# Minibinder design review: CENP-V/GFA domain-containing protein

The target is a CENP-V/GFA domain-containing protein.

Target sequence: MPDISFRTWEGACHCRQIKFEIDAAIDHARICNCSICKMRGALNFRVPQQAFRLLTPWDRLSAYRWGTGSARDYFCQICGISPFRRPREATEEERALTGFQPFSGWAVNLRCIAGLDLINLPKQAIDGNCLPLPGQLP

Starting binder sequence: GPAEPARRLFRRLKELIRAREPEAAANLLSAEGYAALEAIGRPDAWGRLFDPIMDVAEEQQNGQPPDYDALLRYLSEQEDRALNQ

Co-folded model of the target and the binder:
Amino acid sequence: MPDISFRTWEGACHCRQIKFEIDAAIDHARICNCSICKMRGALNFRVPQQAFRLLTPWDRLSAYRWGTGSARDYFCQICGISPFRRPREATEEERALTGFQPFSGWAVNLRCIAGLDLINLPKQAIDGNCLPLPGQLP
Amino acid sequence: GPAEPARRLFRRLKELIRAREPEAAANLLSAEGYAALEAIGRPDAWGRLFDPIMDVAEEQQNGQPPDYDALLRYLSEQEDRALNQ
Repeated sequence: MPDISFRTWEGACHCRQIKFEIDAAIDHARICNCSICKMRGALNFRVPQQAFRLLTPWDRLSAYRWGTGSARDYFCQICGISPFRRPREATEEERALTGFQPFSGWAVNLRCIAGLDLINLPKQAIDGNCLPLPGQLP
Repeated sequence: GPAEPARRLFRRLKELIRAREPEAAANLLSAEGYAALEAIGRPDAWGRLFDPIMDVAEEQQNGQPPDYDALLRYLSEQEDRALNQ
């Protein structure tokens, strides 16, 4: 069984021009069926803002925005790897309609995390099409 | 006092935006912003600052003229909300 101790993990894109850290007990990976996650083969893990630190300048990243343009998928300008994305925070009206709590943070691509055993990490399938999203009515 | 880091944060962010340096403002916010805002009980403001700054950075990177004056007015509004409410 993997060691799920809370610790600081280092992450990077392939060419290492993007480096970051997260503080987490990484006990699973999320496999989301939404179109961008499916195409990237992403293994996602959410961390709050206080648990995420970019160590390299932001100008080495570009953002891809799609759909309504509210979420940002960041990628390295050199190697194209997407190490994390910034989900959109639900509006006050949307939270009132759905009851969801606010989330301000990052969805990290665990494939970018150094020393993480991805093969044996439990995977959790997430149906992103059935989950209430910002702007979705119940 | 406990508000001084946040006052300094907003002043420095606005200086960088006046200089047309939104990525530098994002770097400042990443390095110092969360702690400064948390110290005044406003960690929720971090995203409300980061996201518009990066909108401007993306416009600049894509060769589209950003509205820096609108961003400066927005930052002053957020400063007032964070420090004076």

All structures and binding changes described here are computed predictions, not experimental observations.

## Helices 2 and 3 and the loop between them

Step 1 applies S30V+W46E to the starting binder, and the variant ranks far lower. Originally, S30 hydrogen-bonds to target W58, while W46 in the loop rests against target Q49 and W106. Valine cannot make that bond, and glutamate puts a charge in place of a broad ring. Either could matter, but the variant cannot be placed reliably on the target. The starting design remains the current lead.

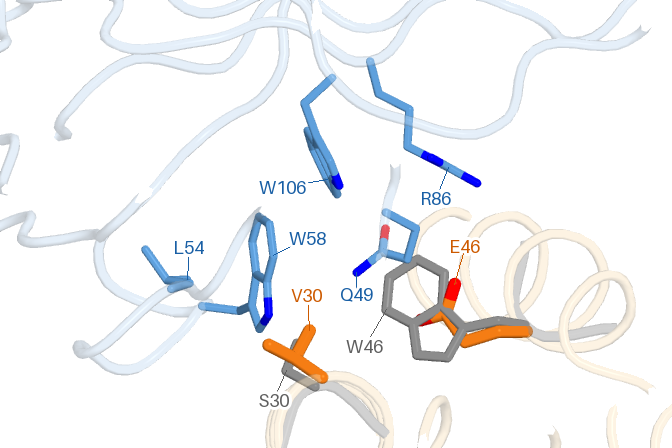
W46E and S30V laid onto the earlier pose, with old side chains gray, new ones orange, and target residues including Q49, W58 and W106 blue. Here and below, any dashes link polar atoms that lie close in one sampled model; the text counts only contacts that most of the models share.

Step 2, F50Q+E58Q, is expected to give a much weaker binder. On helix 3, F50 lies against target W58, R86 and W106, and E58 forms salt bridges with target R65 and R72. No dependable binding mode emerges for the variant, plausibly because it gives up hydrophobic surface and a complementary charge together.

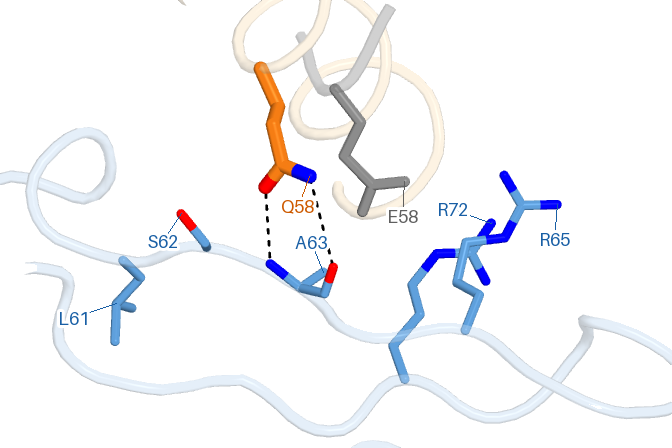
E58Q beside target S62, A63, R65 and R72.

For E23D+E58Y, in step 3, the predicted effect is negative. D23 still touches target D59 but brings like charges close. Y58 leans on target A63 and R65 without glutamate's salt bridges, and binder D51 loses its backbone hydrogen bond to target R72. Poorer charge matching at either site could be responsible.

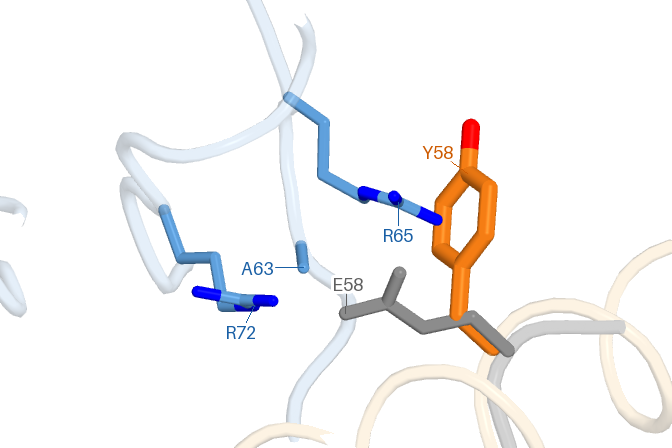
E58Y with target A63, R65 and R72.

Step 4 introduces Y34N+Q61R, and predicted affinity rises. Y34 on helix 2 lies against target Q49 and Q50 and hydrogen-bonds to the latter; the smaller N34 instead bonds to the side chain and backbone of Q49. On helix 3, R61 trades glutamine's bond to target S62 for one to the backbone of target L61. Backbone groups are relatively fixed partners, which may help at either site. Both mutations enter the current lead.

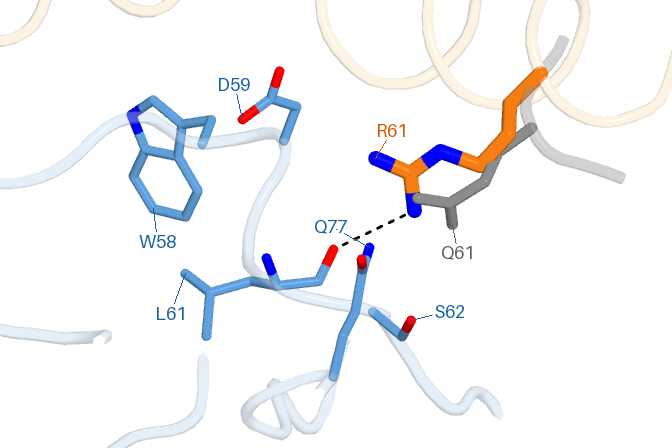
Q61R near target D59, L61 and S62.

With E38M+F50S, step 5 is far inferior by the score. M38 settles against target Q50, which E38 only grazes, but S50 keeps none of phenylalanine's contacts with target W58, R86 and W106. Binder E58 also loses its salt bridge to target R65. New contacts from binder N34, D44 and W46 apparently cannot compensate.

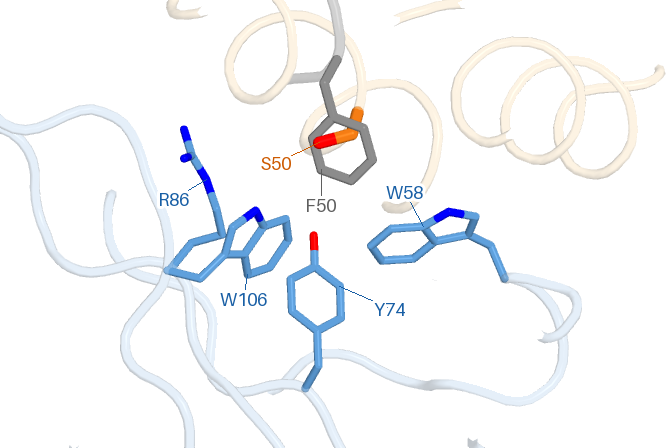
F50S among target W58, Y74, R86 and W106.

## Around target W58 and L61

Step 6 makes the single mutation N27D, which ranks higher and is carried forward. Asparagine and aspartate both hydrogen-bond to the backbone of target W58, so the contacts alone do not explain the gain. A carboxylate may simply be the better acceptor for a backbone NH.

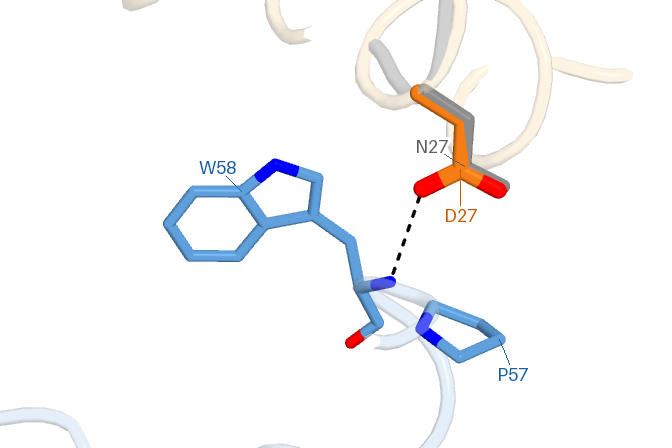
N27D next to target P57 and W58.

In step 7, A19Q+M54A makes predicted affinity fall sharply. Position 19, on helix 1, has no lasting contact with the target in either form. M54 brushes target W58, R72 and Y74, whereas alanine only just reaches Y74. Binder F50 and D51 also stop packing against target R86, so methionine may support its neighbours more than its light contacts suggest.

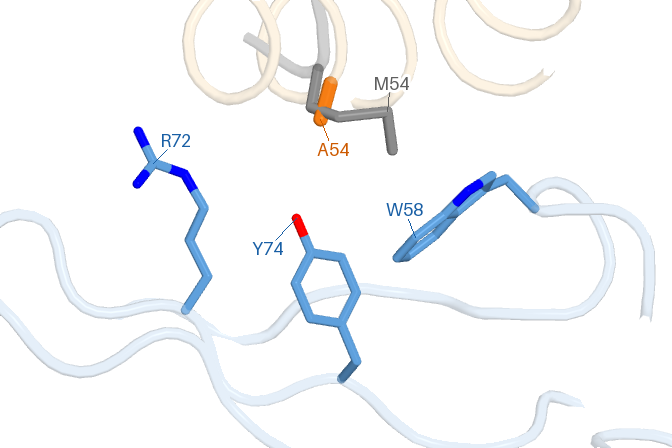
M54A facing target W58, R72 and Y74.

R61L, alone in step 8, is inferior by the score. In the current lead, R61 hydrogen-bonds to target S62 and the backbone of target L61. Leucine has no side-chain donor and finds no stable contact, which suggests that arginine's long polar reach is useful here.

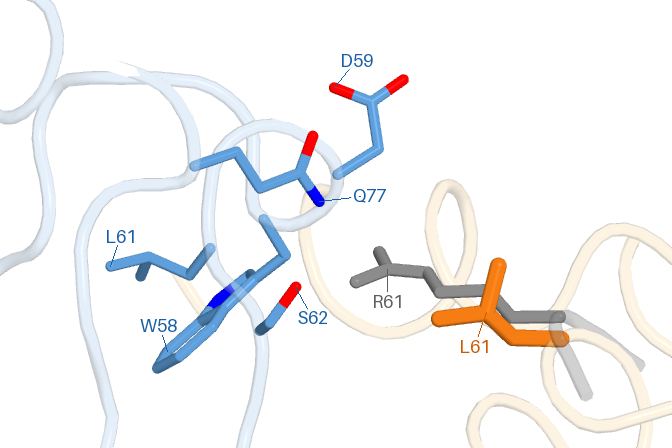
R61L near target D59, L61 and S62.

## The target's arginines and neighbouring tryptophans

Step 9 combines D51Y+R61Q, with a strongly negative predicted effect. Binder D51 forms salt bridges with target R72 and R86, which a bulky, neutral tyrosine cannot reproduce. R61Q restores the starting glutamine in place of the arginine bonded to target L61 and S62. The modelled complex is too uncertain to read, although the missing acid is a reasonable suspect.

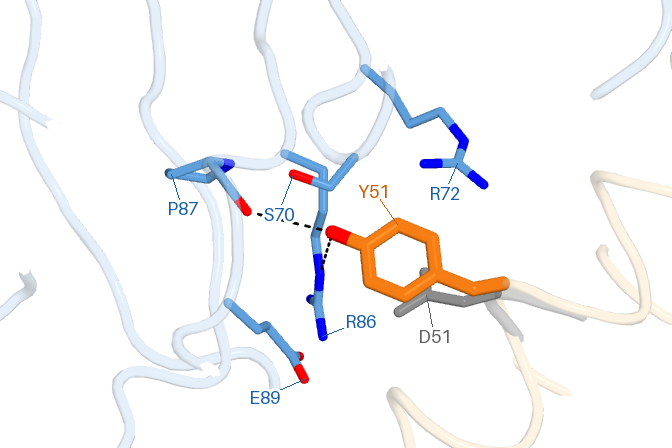
D51Y with target R72, R86 and E89.

S30V+F50Y ranks far lower than the current lead in step 10. Valine removes the hydroxyl that bonds to target W58, while tyrosine adds one to the ring lying against target W58, R86 and W106. As with the earlier pair containing S30V, no trustworthy placement results. That casts suspicion on valine without clearing tyrosine.

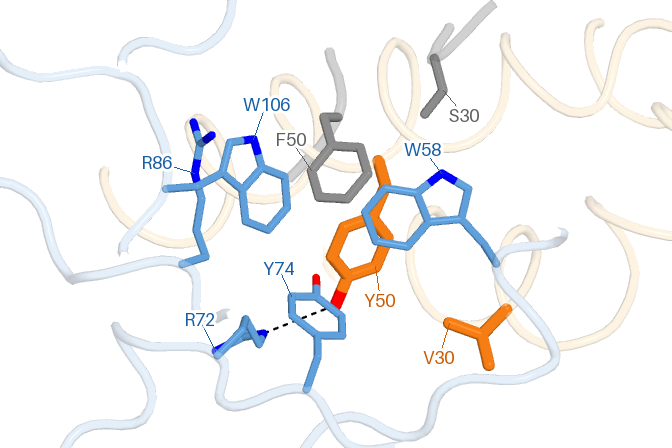
F50Y and S30V around target W58, Y74, R86 and W106.

Predicted affinity falls with F50V+E58P in step 11. V50 keeps nonpolar contact with target W58 and W106 but no longer reaches R86. P58 gives up the salt bridges to target R65 and R72, and proline may also strain helix 3. Binder D51 loses its bonds to target R72 as well, so weaker pairing with the arginines is a likely contributor.

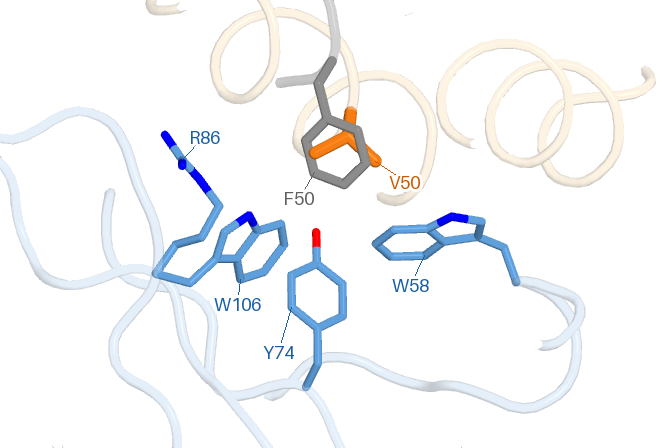
F50V beside target W58, R86 and W106.

Step 12, D27Y+D55W, is expected to be a far weaker binder. It replaces the aspartate bonded to the backbone of target W58 and the one bridging target R65 and R72. The variant's position on the target is unresolved, but large aromatic rings seem poor substitutes for these compact, charged groups.

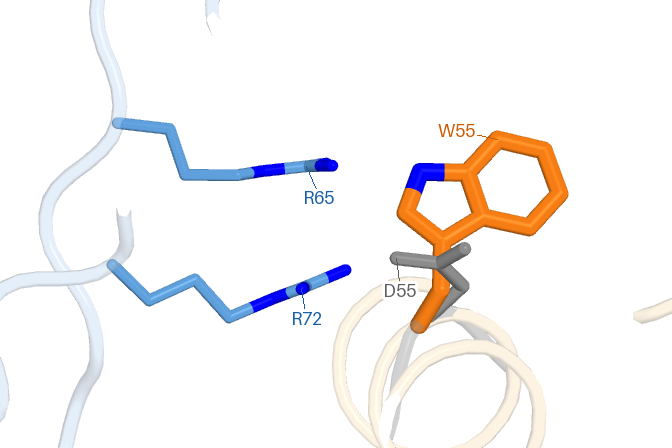
D55W with target R65 and R72.

G47K+D55S follows in step 13 and is greatly inferior by the score. Where the loop glycine only skims target R86 and S104, K47 packs against both and forms a salt bridge with target E89, but its positive charge sits close to R86. S55 reduces the salt bridges with target R65 and R72 to a hydrogen bond with R72. Both mutations make the binder less negative opposite an arginine-rich surface, which probably outweighs the new contacts.

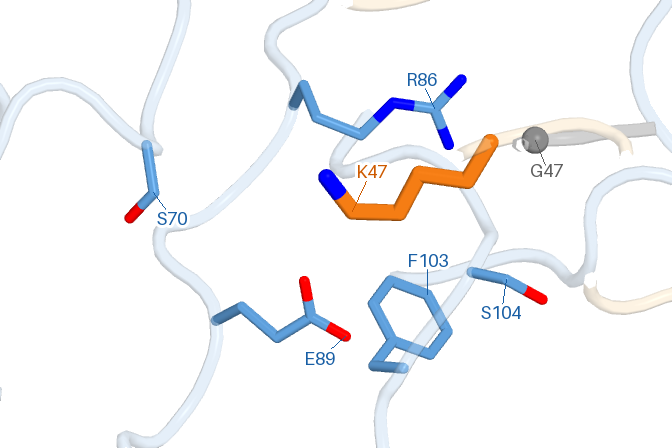
G47K near target R86, E89 and S104.

## The face over target W58 and Y74

In step 14, S30N+M54E has a large negative predicted effect. Asparagine is polar but may be too big to copy serine's bond to target W58. Glutamate puts a charge where methionine lightly meets target W58, R72 and Y74, a partly aromatic setting. With no reliable model of the complex, both explanations remain tentative.

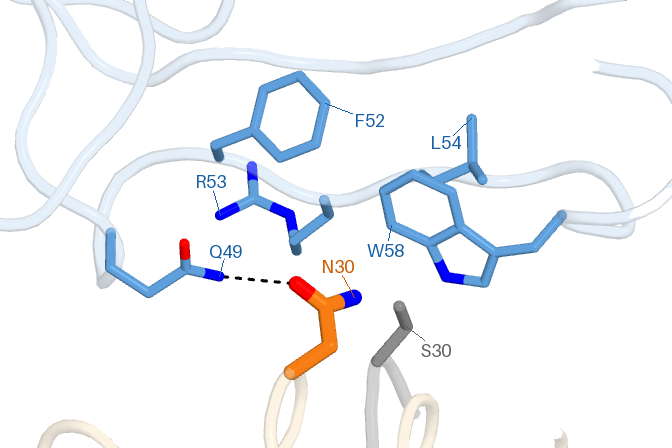
S30N among target F52, L54 and W58.

Step 15 pairs F50L+R61G and ranks lower. L50 contacts target W58, Y74 and W106, staying on the aromatic surface while leaving R86. G61 has no side chain to bond with target L61 or S62. Since replacing R61 alone already lowers the ranking, the decline need not come from leucine.

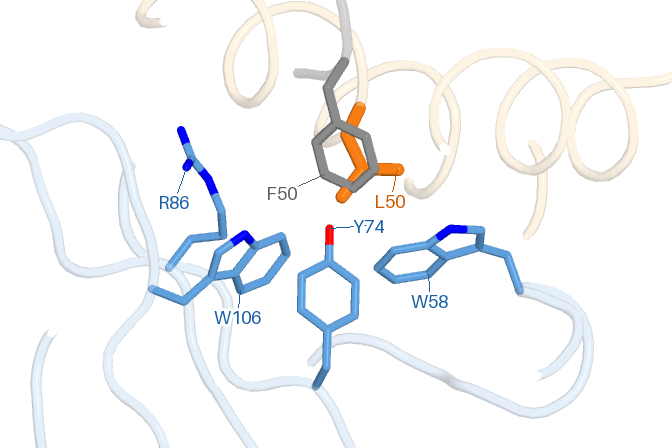
F50L with target W58, Y74, R86 and W106.

M54Q+R61N, in step 16, is expected to bind more weakly. Q54 turns a glancing contact with target Y74 into a hydrogen bond, while N61 loses arginine's bonds to target L61 and S62. Binder D51 also loosens its hold on target R72 and R86. Polarity alone seems insufficient at binder position 61, where asparagine is probably too short.

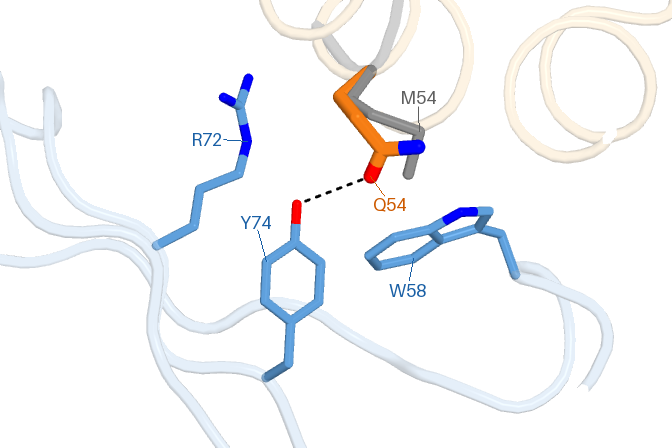
M54Q facing target W58, R72 and Y74.

Step 17 brings A26M+L29M, and predicted affinity falls steeply. M26 sits against target W58 just as alanine does, and position 29 has no persistent target contact before or after. The contacts offer no clear cause; crowding at position 26 or disturbed packing within the binder are possibilities.

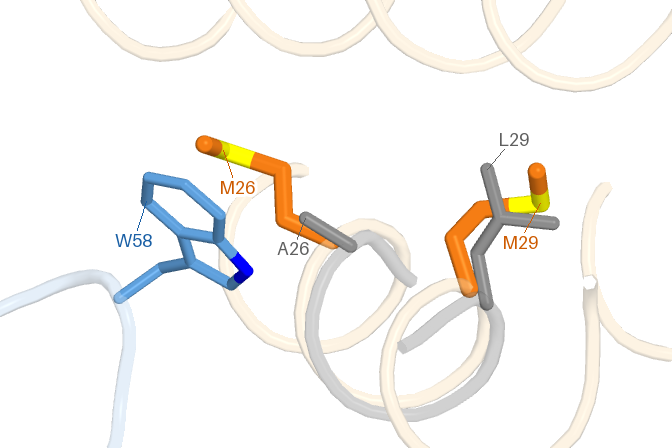
A26M and L29M with target W58.

With E23F+F50P, step 18 is superior by the score, and both mutations join the current lead. F23 removes an acid beside target D59 and packs against both D59 and W58. P50 retains contact with target W58 but gives up R86 and W106; near the start of helix 3, proline may be easy to accommodate. The interface also shifts: binder W46 leaves target Q49 and W106, while binder N34 and R48 gain hydrogen bonds to the backbones of target F52 and S70, respectively. Relieved repulsion and better coverage of W58 are plausible causes, but neither mutation can be credited alone.

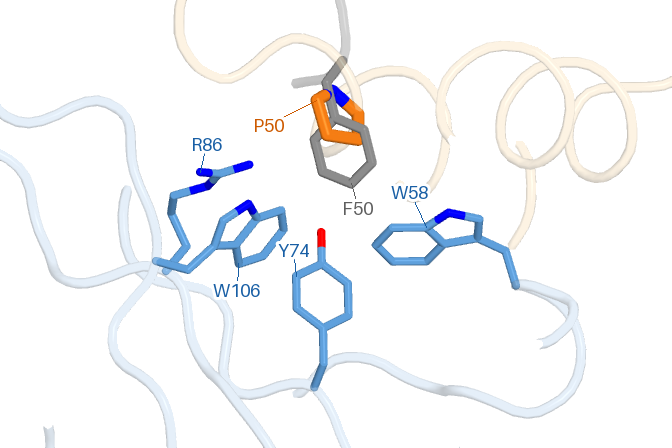
F50P among target W58, Y74, R86 and W106.

Step 19, D51T+E58R, ranks far lower. In the current lead, D51 forms a salt bridge with target R86, hydrogen-bonds to Y74 and lies against R72. Binder E58 now bonds to target S62 and the backbone of A63. The variant has no convincing bound arrangement, perhaps because it removes both acids and adds a positive charge near the target's arginines.

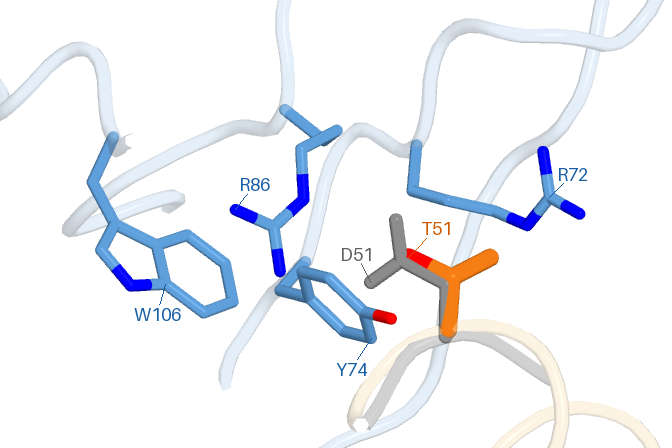
D51T laid onto the earlier pose, with target R72, Y74, R86 and W106.

## The whole interface

The best design is the lead from step 18, carrying E23F+N27D+Y34N+F50P+Q61R. It ranks far higher than the starting binder, and its interface is predicted with confidence.

Final binder sequence: GPAEPARRLFRRLKELIRAREPFAAADLLSAEGNAALEAIGRPDAWGRLPDPIMDVAEEQRNGQPPDYDALLRYLSEQEDRALNQ

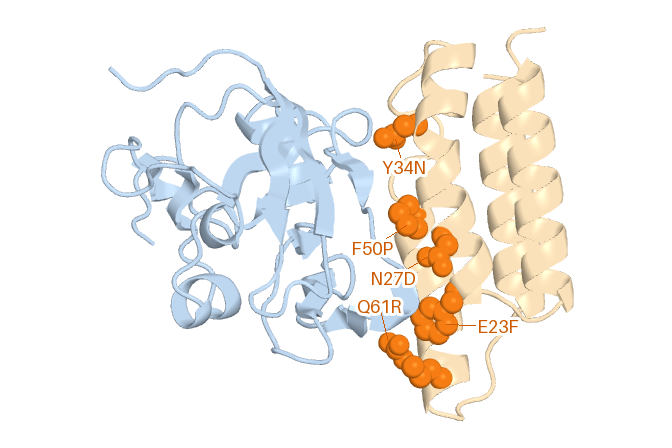
The whole final complex, with the target pale blue, the binder pale orange, and side chains that differ from the start shown as orange spheres.

The predictions favor a binder that surrounds target W58 with close-fitting nonpolar side chains, here F23, A26, P50 and M54, and hydrogen-bonds to it through small polar ones, D27 and S30. The preference for aspartate over asparagine at position 27 rests on an isolated mutation. Position 50 need not be aromatic: variants with proline, valine or leucine avoid the steep declines of those with glutamine, serine or tyrosine, although each carries a second mutation.

They also favor acids along helix 3. Binder D51 and D55 complement target R65, R72 and R86, while E58 bonds to target S62 and A63. Binder R48, never mutated, pairs with target E89 and bonds to nearby backbone despite lying close to target R86, so positive charge is not excluded everywhere.

At the edges, the favored side chains reach the target's backbone. Binder N34 bonds to target Q49 and F52, and binder R61 to target D59 and L61. Every variant that replaces this arginine ranks lower.

On these predictions, the changes to avoid are removing the helix 3 acids, enlarging positions 26 or 30, putting a polar residue at 50, replacing M54 with a small or polar residue, and shortening R61. An acid at 23, beside target D59, also looks unhelpful. Most of these cautions come from paired mutations, so they are less certain for any one position.